Client: The target is molybdenum cofactor biosynthesis protein MoaE from a Vulcanimicrobiota bacterium: MNSVLELVDIVYEPIDPGRLEATRRPCDGAAVTFFGRVRGYADDARSIAALSYESYEPMARAELGAIAREARERYGDVNVAIVHRVGDVLPGEISVGIVVSAAHRAAAFDACRYAIEEVKRRAPIWKKERYADGASAWKENSAP

My starting minibinder, 64 residues long, is: MSEFKRFLRENLEEIRKNPKIQELVLRVYEKQRALGLIGGDLSEEDRKELEEMVKEFKEAKKKQ

In silico complex, binder last:
Amino acid sequence: MNSVLELVDIVYEPIDPGRLEATRRPCDGAAVTFFGRVRGYADDARSIAALSYESYEPMARAELGAIAREARERYGDVNVAIVHRVGDVLPGEISVGIVVSAAHRAAAFDACRYAIEEVKRRAPIWKKERYADGASAWKENSAP
Amino acid sequence: MSEFKRFLRENLEEIRKNPKIQELVLRVYEKQRALGLIGGDLSEEDRKELEEMVKEFKEAKKKQ
């Protein structure tokens, strides 16, 4: 099976892990899943009420697609699904989901790591932490 | 964060409201992709053009 089963999306509703996992192909013996979830507390221990994600969606969709294609070029016959949620995302909820499936585990791990790192570096998606006391701050993506 | 990504965040509302700015953003994005520079800094020419177009849009809006 050499078909490309690409799922890239920007959504406002909660991310359904089943939607991502449904992209696995019959020929794929391995899958690696990454979920970014909103933490309950910031690095400085303030309680997080929500993360507000904003995006320039046309470019974000283009970047997610490009990242998925690059992963296939770099790591061979892998299938890549990337969904990022935007809007208000509550503690414990998934903000970004990636599933990479492949015949064998090495390619799946490598492609998944590539995908999440490139999403955080390249996609025009930004997060603002909103705290329980009403304050907010834009946050840079942390180091890997 | 890359300079281009920061520019997009800081001017998101202006970009969403102005098709000419959207067009310029797309051209800069495609140029960066062709050069392998996605996630990098803006050229001086691109920075100047992007900043000027957003500034002109903001000034025109204040006069309405």

Where does it sit?

Consultant: On a site including the target's aromatic Tyr56, Trp126 and Trp138, and a helix bearing Pro58, Met59, Ala62 and Glu63. All structures and binding changes here are computed, with none confirmed by measurement.

Client: The first step is binder Lys5 to Glu. Lys5 hydrogen-bonds to the target backbone at Lys120 and Ala123, and rests against Ala123, Pro124 and Trp126. How would you classify the swap?

Consultant: Neutral in predicted affinity. Glu5 touches and hydrogen-bonds to Trp126, perhaps offsetting the lost backbone bonds. The starting design remains the current lead.

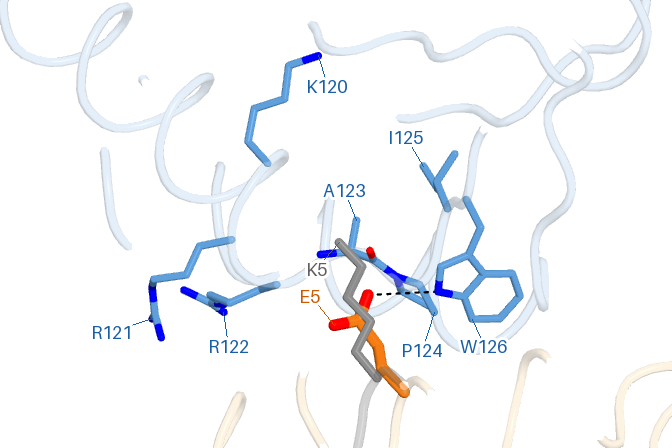
Lys5 to Glu near target Ala123 and Trp126, with the old side chain gray, the new one orange and target residues blue. Each close-up shows one of several predicted models, with close polar atoms joined by dashes; the text follows the consensus of the predictions, so the two can differ.

Client: Binder Arg33 forms a salt bridge with target Glu63 and lies near the like-charged Arg122. Would Arg33 to Phe bind more strongly or weakly?

Consultant: More weakly, by prediction, with no reliable pose. A bulky ring may suit these charged surroundings poorly.

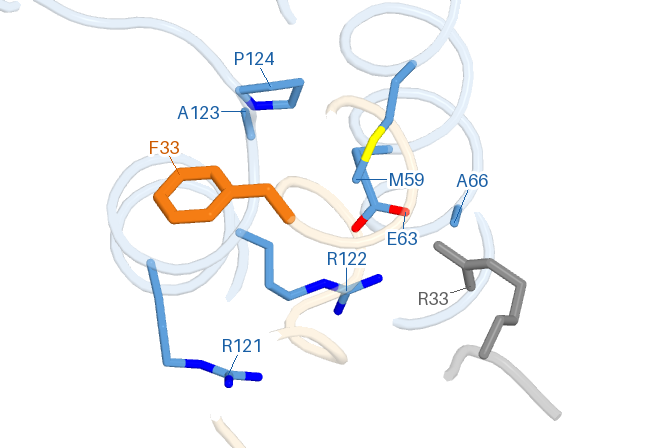
Arg33 to Phe, overlaid on the earlier pose, near target Glu63 and Arg122.

Client: Estimate the effect of Arg33 to Ser, replacing that same bridging residue.

Consultant: It likely maintains binding. Ser33 makes no lasting contact, while binder Lys5 gains one with target Arg122. The bridge seems dispensable, so its loss alone hardly explains the Phe result.

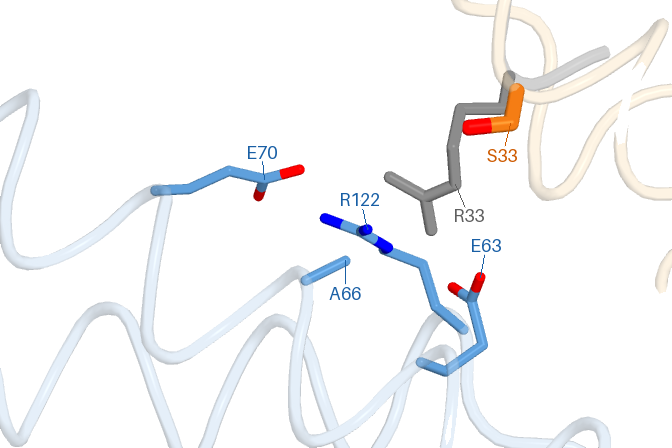
Arg33 to Ser near target Glu63 and Arg122.

Client: Binder Arg9 lies against target Trp126 and Trp138. How does Arg9 to Glu rate?

Consultant: Affinity-reducing in the model, with an uncertain pose. Arginine's long, positive side chain suits aromatic faces, and a shorter acid probably cannot substitute.

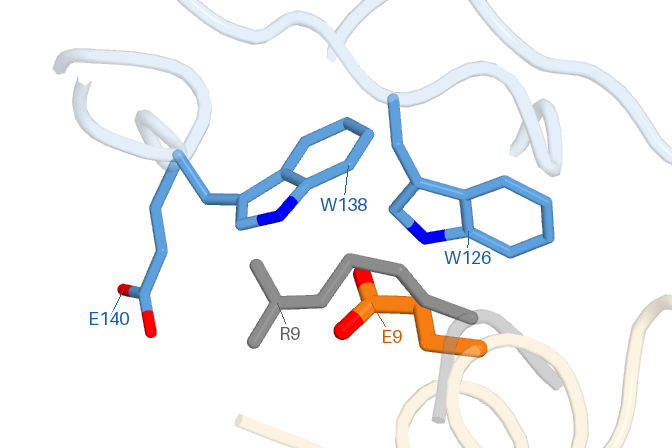
Arg9 to Glu near target Trp126, Trp138 and Glu140.

Client: Binder Gln22 only grazes target Tyr56. Is Gln22 to Met stronger or weaker?

Consultant: Predicted weaker, with no dependable placement. So slight an original contact offers little explanation.

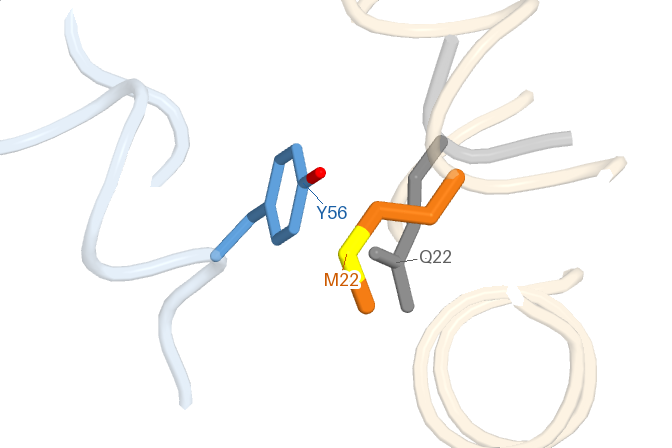
Gln22 to Met beside target Tyr56.

Client: And your estimate for Gln22 to Pro, at that same glancing contact?

Consultant: It likely impairs binding, and the pose is again unsettled. Proline lacks a backbone amide hydrogen and may distort the binder's second helix.

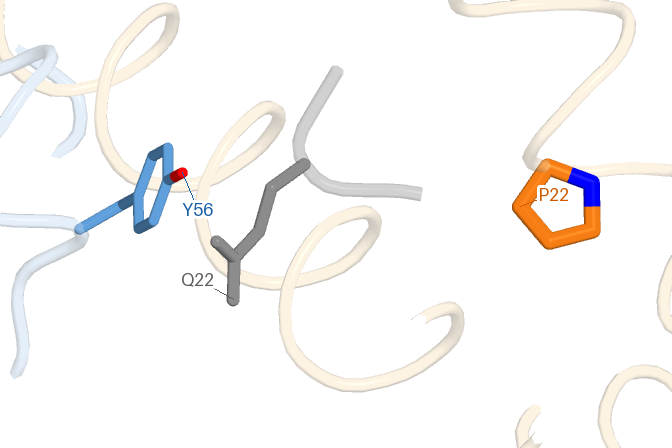
Gln22 to Pro, overlaid on the earlier pose, beside target Tyr56.

Client: Binder Leu12 nestles against target Ser55, Tyr56 and Trp126. Classify Leu12 to Phe.

Consultant: Predicted to reduce affinity. No convincing pose emerges; the ring may be too large for the space leucine fills.

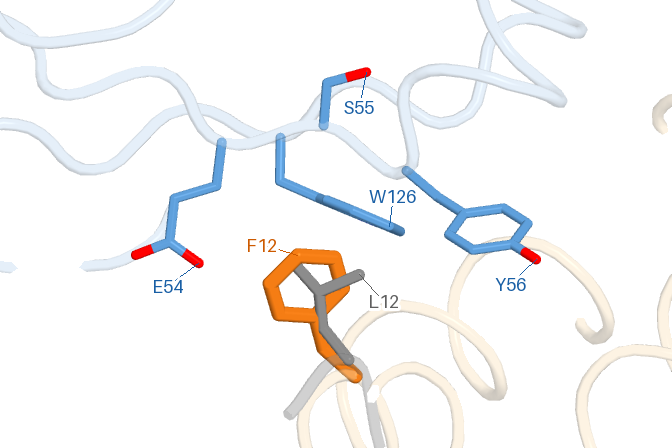
Leu12 to Phe among target Ser55, Tyr56 and Trp126.

Client: Binder Met1 touches target Trp126 and Glu140. Would Met1 to Glu be stronger or weaker?

Consultant: Neither; predicted binding is comparable. Glu1 hydrogen-bonds to Trp126 but sits near the negative Glu140, and those effects may cancel.

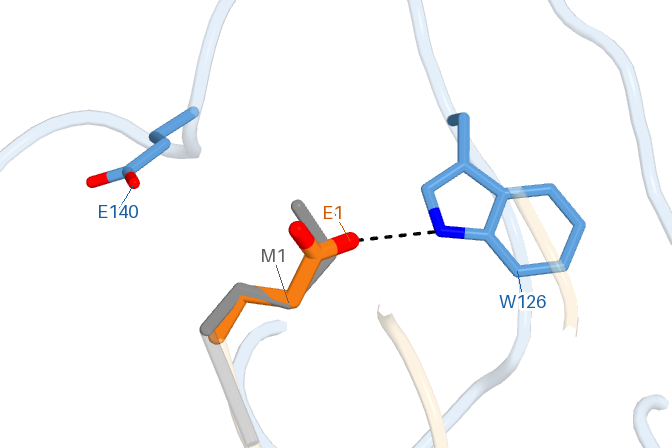
Met1 to Glu near target Trp126 and Glu140.

Client: Binder Leu8 contacts target Met59 and Trp126. What do you expect from Leu8 to Lys?

Consultant: It likely maintains binding. Lys8 keeps both contacts, presumably through its hydrocarbon stem, although binder Phe4 loses touch with Met59.

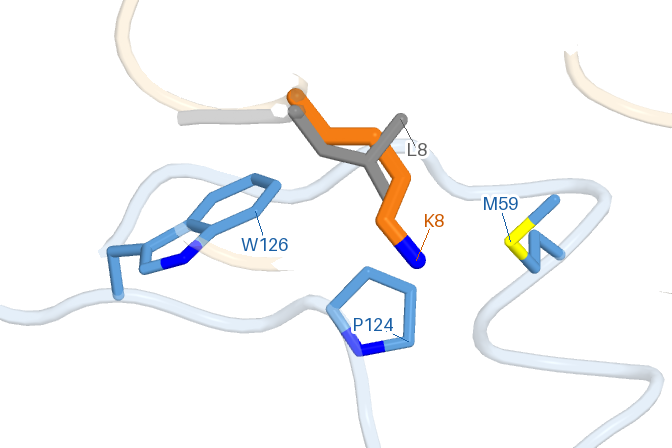
Leu8 to Lys near target Met59 and Trp126.

Client: Binder Val25 leans on target Tyr56. Which class does Val25 to Arg fall in?

Consultant: Strongly affinity-reducing by prediction, with no trustworthy pose. A long, charged side chain probably cannot fit this compact hydrophobic contact.

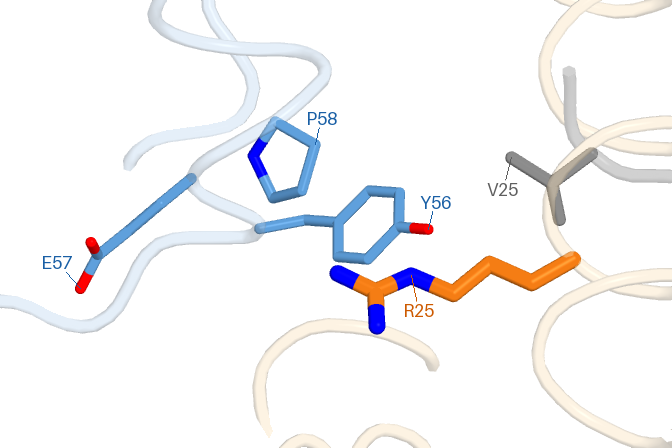
Val25 to Arg, overlaid on the earlier pose, near target Tyr56 and Pro58.

Client: Binder Lys5 still bonds to the target backbone at Lys120 and Ala123, beside Pro124 and Trp126. Is Lys5 to Gln stronger or weaker?

Consultant: Predicted stronger, and it becomes the current lead. Gln5 hydrogen-bonds to the Arg122 backbone and to Trp126, which it also lies against; binder Met1 gains a backbone hydrogen bond to target Glu140. An amide both donates and accepts hydrogen bonds, which may let it bridge partners that Lys and Glu serve only separately.

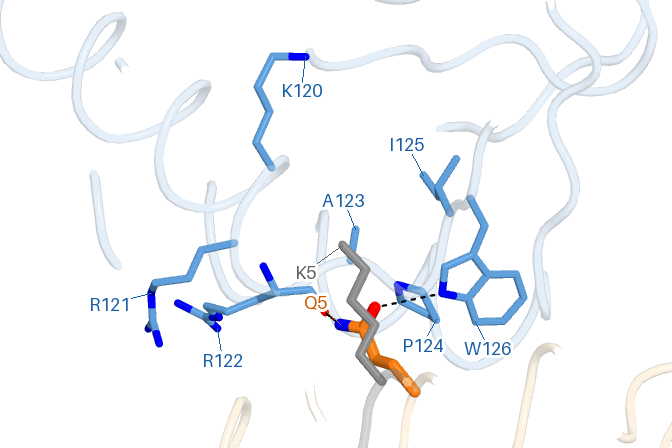
Lys5 to Gln near target Arg122, Ala123 and Trp126.

Client: On this lead, estimate Leu8 to Glu, replacing the residue against target Met59 and Trp126.

Consultant: It likely impairs binding severely. Glu8 keeps only Trp126. Binder Phe4 loses target Met59, Tyr29 loses target Ala62, and Gln5 loses its Trp126 bond. Gln5 gains backbone bonds to target Arg121 and Ala123, and binder Met1 touches Trp126, but these apparently cannot compensate for an acid in a hydrophobic patch.

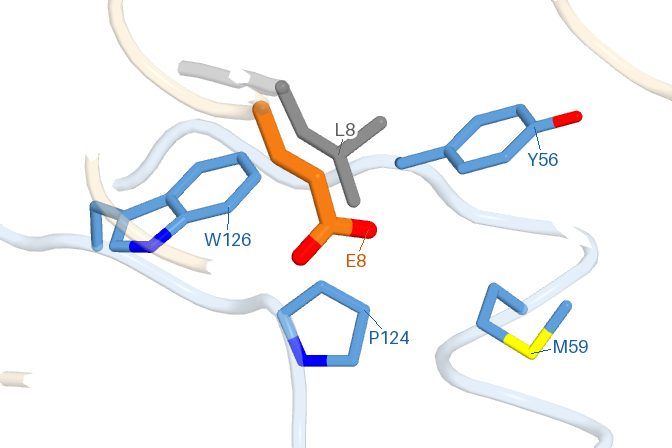
Leu8 to Glu near target Met59 and Trp126.

Client: Binder Leu26 has no consistent target contact. How would you classify Leu26 to Met?

Consultant: Affinity-enhancing in the model, so it joins Gln5 in the current lead. Met26 reaches target Pro58 and Met59, and binder Leu12 gains packing against Trp126. The longer, unbranched side chain probably spans a gap leucine cannot.

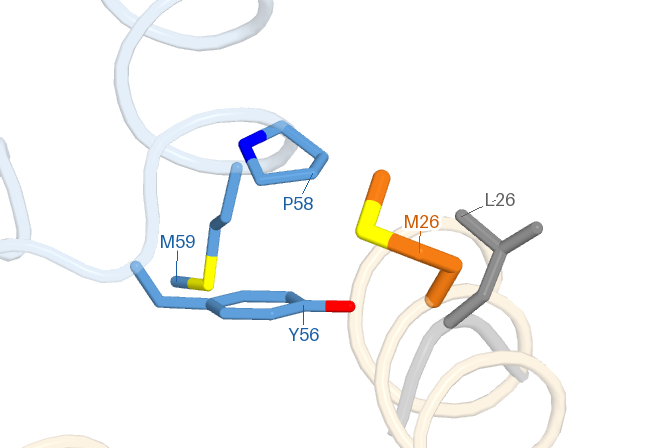
Leu26 to Met near target Tyr56, Pro58 and Met59.

Client: Would Gln22 to Gly, at the binder position brushing target Tyr56, be stronger or weaker?

Consultant: Predicted stronger, and the current lead now carries Gly22 too. It still only skims Tyr56, so contacts don't explain the gain. Having no side chain might relieve crowding, which would fit the Met and Pro results, though those come from the starting design.

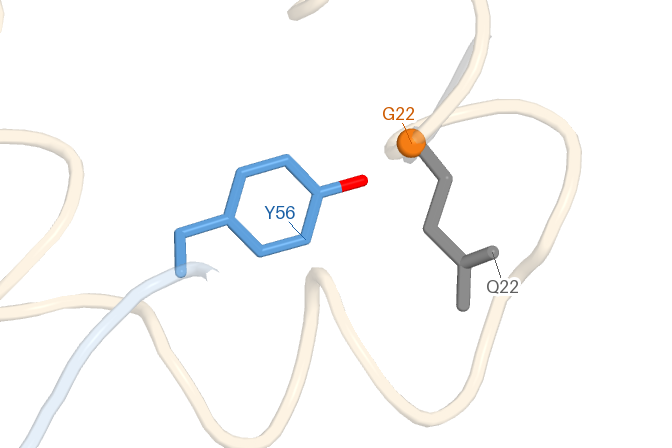
Gln22 to Gly beside target Tyr56.

Client: Binder Arg16 hydrogen-bonds to the backbone of target Ser55. Your estimate for Arg16 to Leu?

Consultant: It likely maintains binding, leaving the lead unchanged. Leu16 settles against Tyr56, while binder Tyr29 loses a bond to the target's Glu63 backbone. Hydrophobic contact may make up for the missing hydrogen bonds.

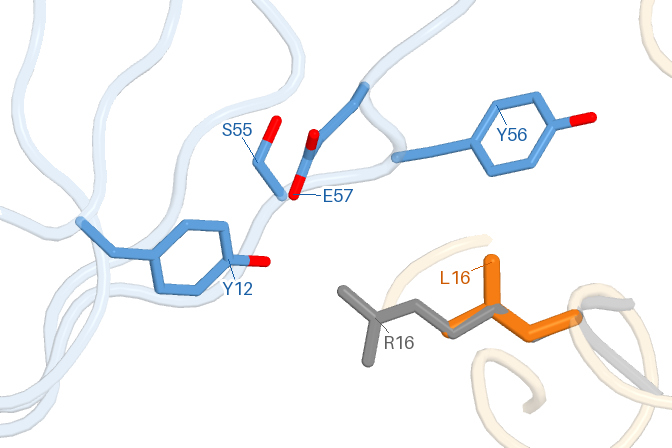
Arg16 to Leu near target Ser55 and Tyr56.

Client: Classify Leu8 to Lys on the current lead, where Leu8 still meets target Met59 and Trp126.

Consultant: Sharply affinity-reducing by prediction, unlike before. Lys8 retains both contacts and binder Met1 gains target Glu140, but Phe4 again loses Met59, and Gln5 loses its Pro124 contact and Trp126 bond. That bond also disappears with Glu8, suggesting that charge here becomes costly once the interface relies on Gln5.

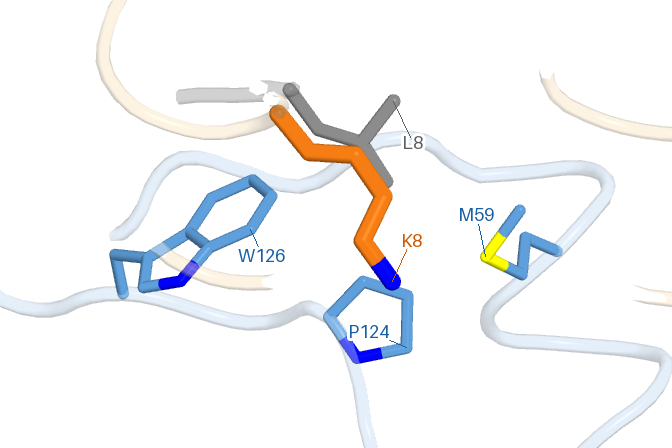
Leu8 to Lys near target Met59, Pro124 and Trp126.

Client: Is Leu12 to Thr stronger or weaker, given binder Leu12's contacts with target Ser55, Tyr56 and Trp126?

Consultant: Much weaker in the model. Thr12 scarcely reaches Trp126 and loses the others. With Phe also unfavorable, this space seems to need a hydrophobic side chain of leucine's size.

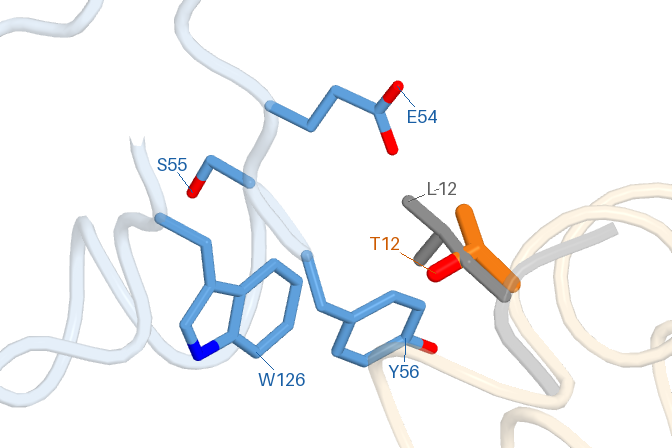
Leu12 to Thr among target Ser55, Tyr56 and Trp126.

Client: Which design comes out best?

Consultant: The one combining Lys5 to Gln, Leu26 to Met and Gln22 to Gly. It has a confidently modelled interface and is predicted to bind far better than the start: MSEFQRFLRENLEEIRKNPKIGELVMRVYEKQRALGLIGGDLSEEDRKELEEMVKEFKEAKKKQ

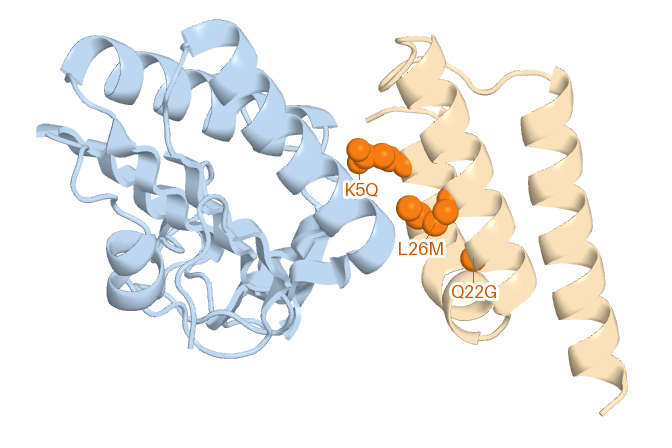
The final complex, with the target pale blue, the binder pale orange and changed side chains as orange spheres.

Client: So what does this target want from a binder?

Consultant: The predictions favor hydrophobic coverage of target Tyr56, Pro58, Met59 and Trp126, supplied by binder Leu8, Leu12, Val25 and Met26. Binder Phe4, Ile15 and Tyr29 add to it, with Tyr29 also bonding to target Glu63, but those positions are untested.

Around that core, they favor an amide at binder position 5, linking Trp126 to the target backbone at Arg122 and Ala123, arginine at 9 against the two tryptophans, and glycine at 22. Positions 1, 16 and 33 appear more forgiving. They argue against charge at 8, glutamate at 9, a bulkier or shorter residue at 12, methionine or proline at 22, arginine at 25 and phenylalanine at 33. A swap that looks neutral in one design may prove costly in another.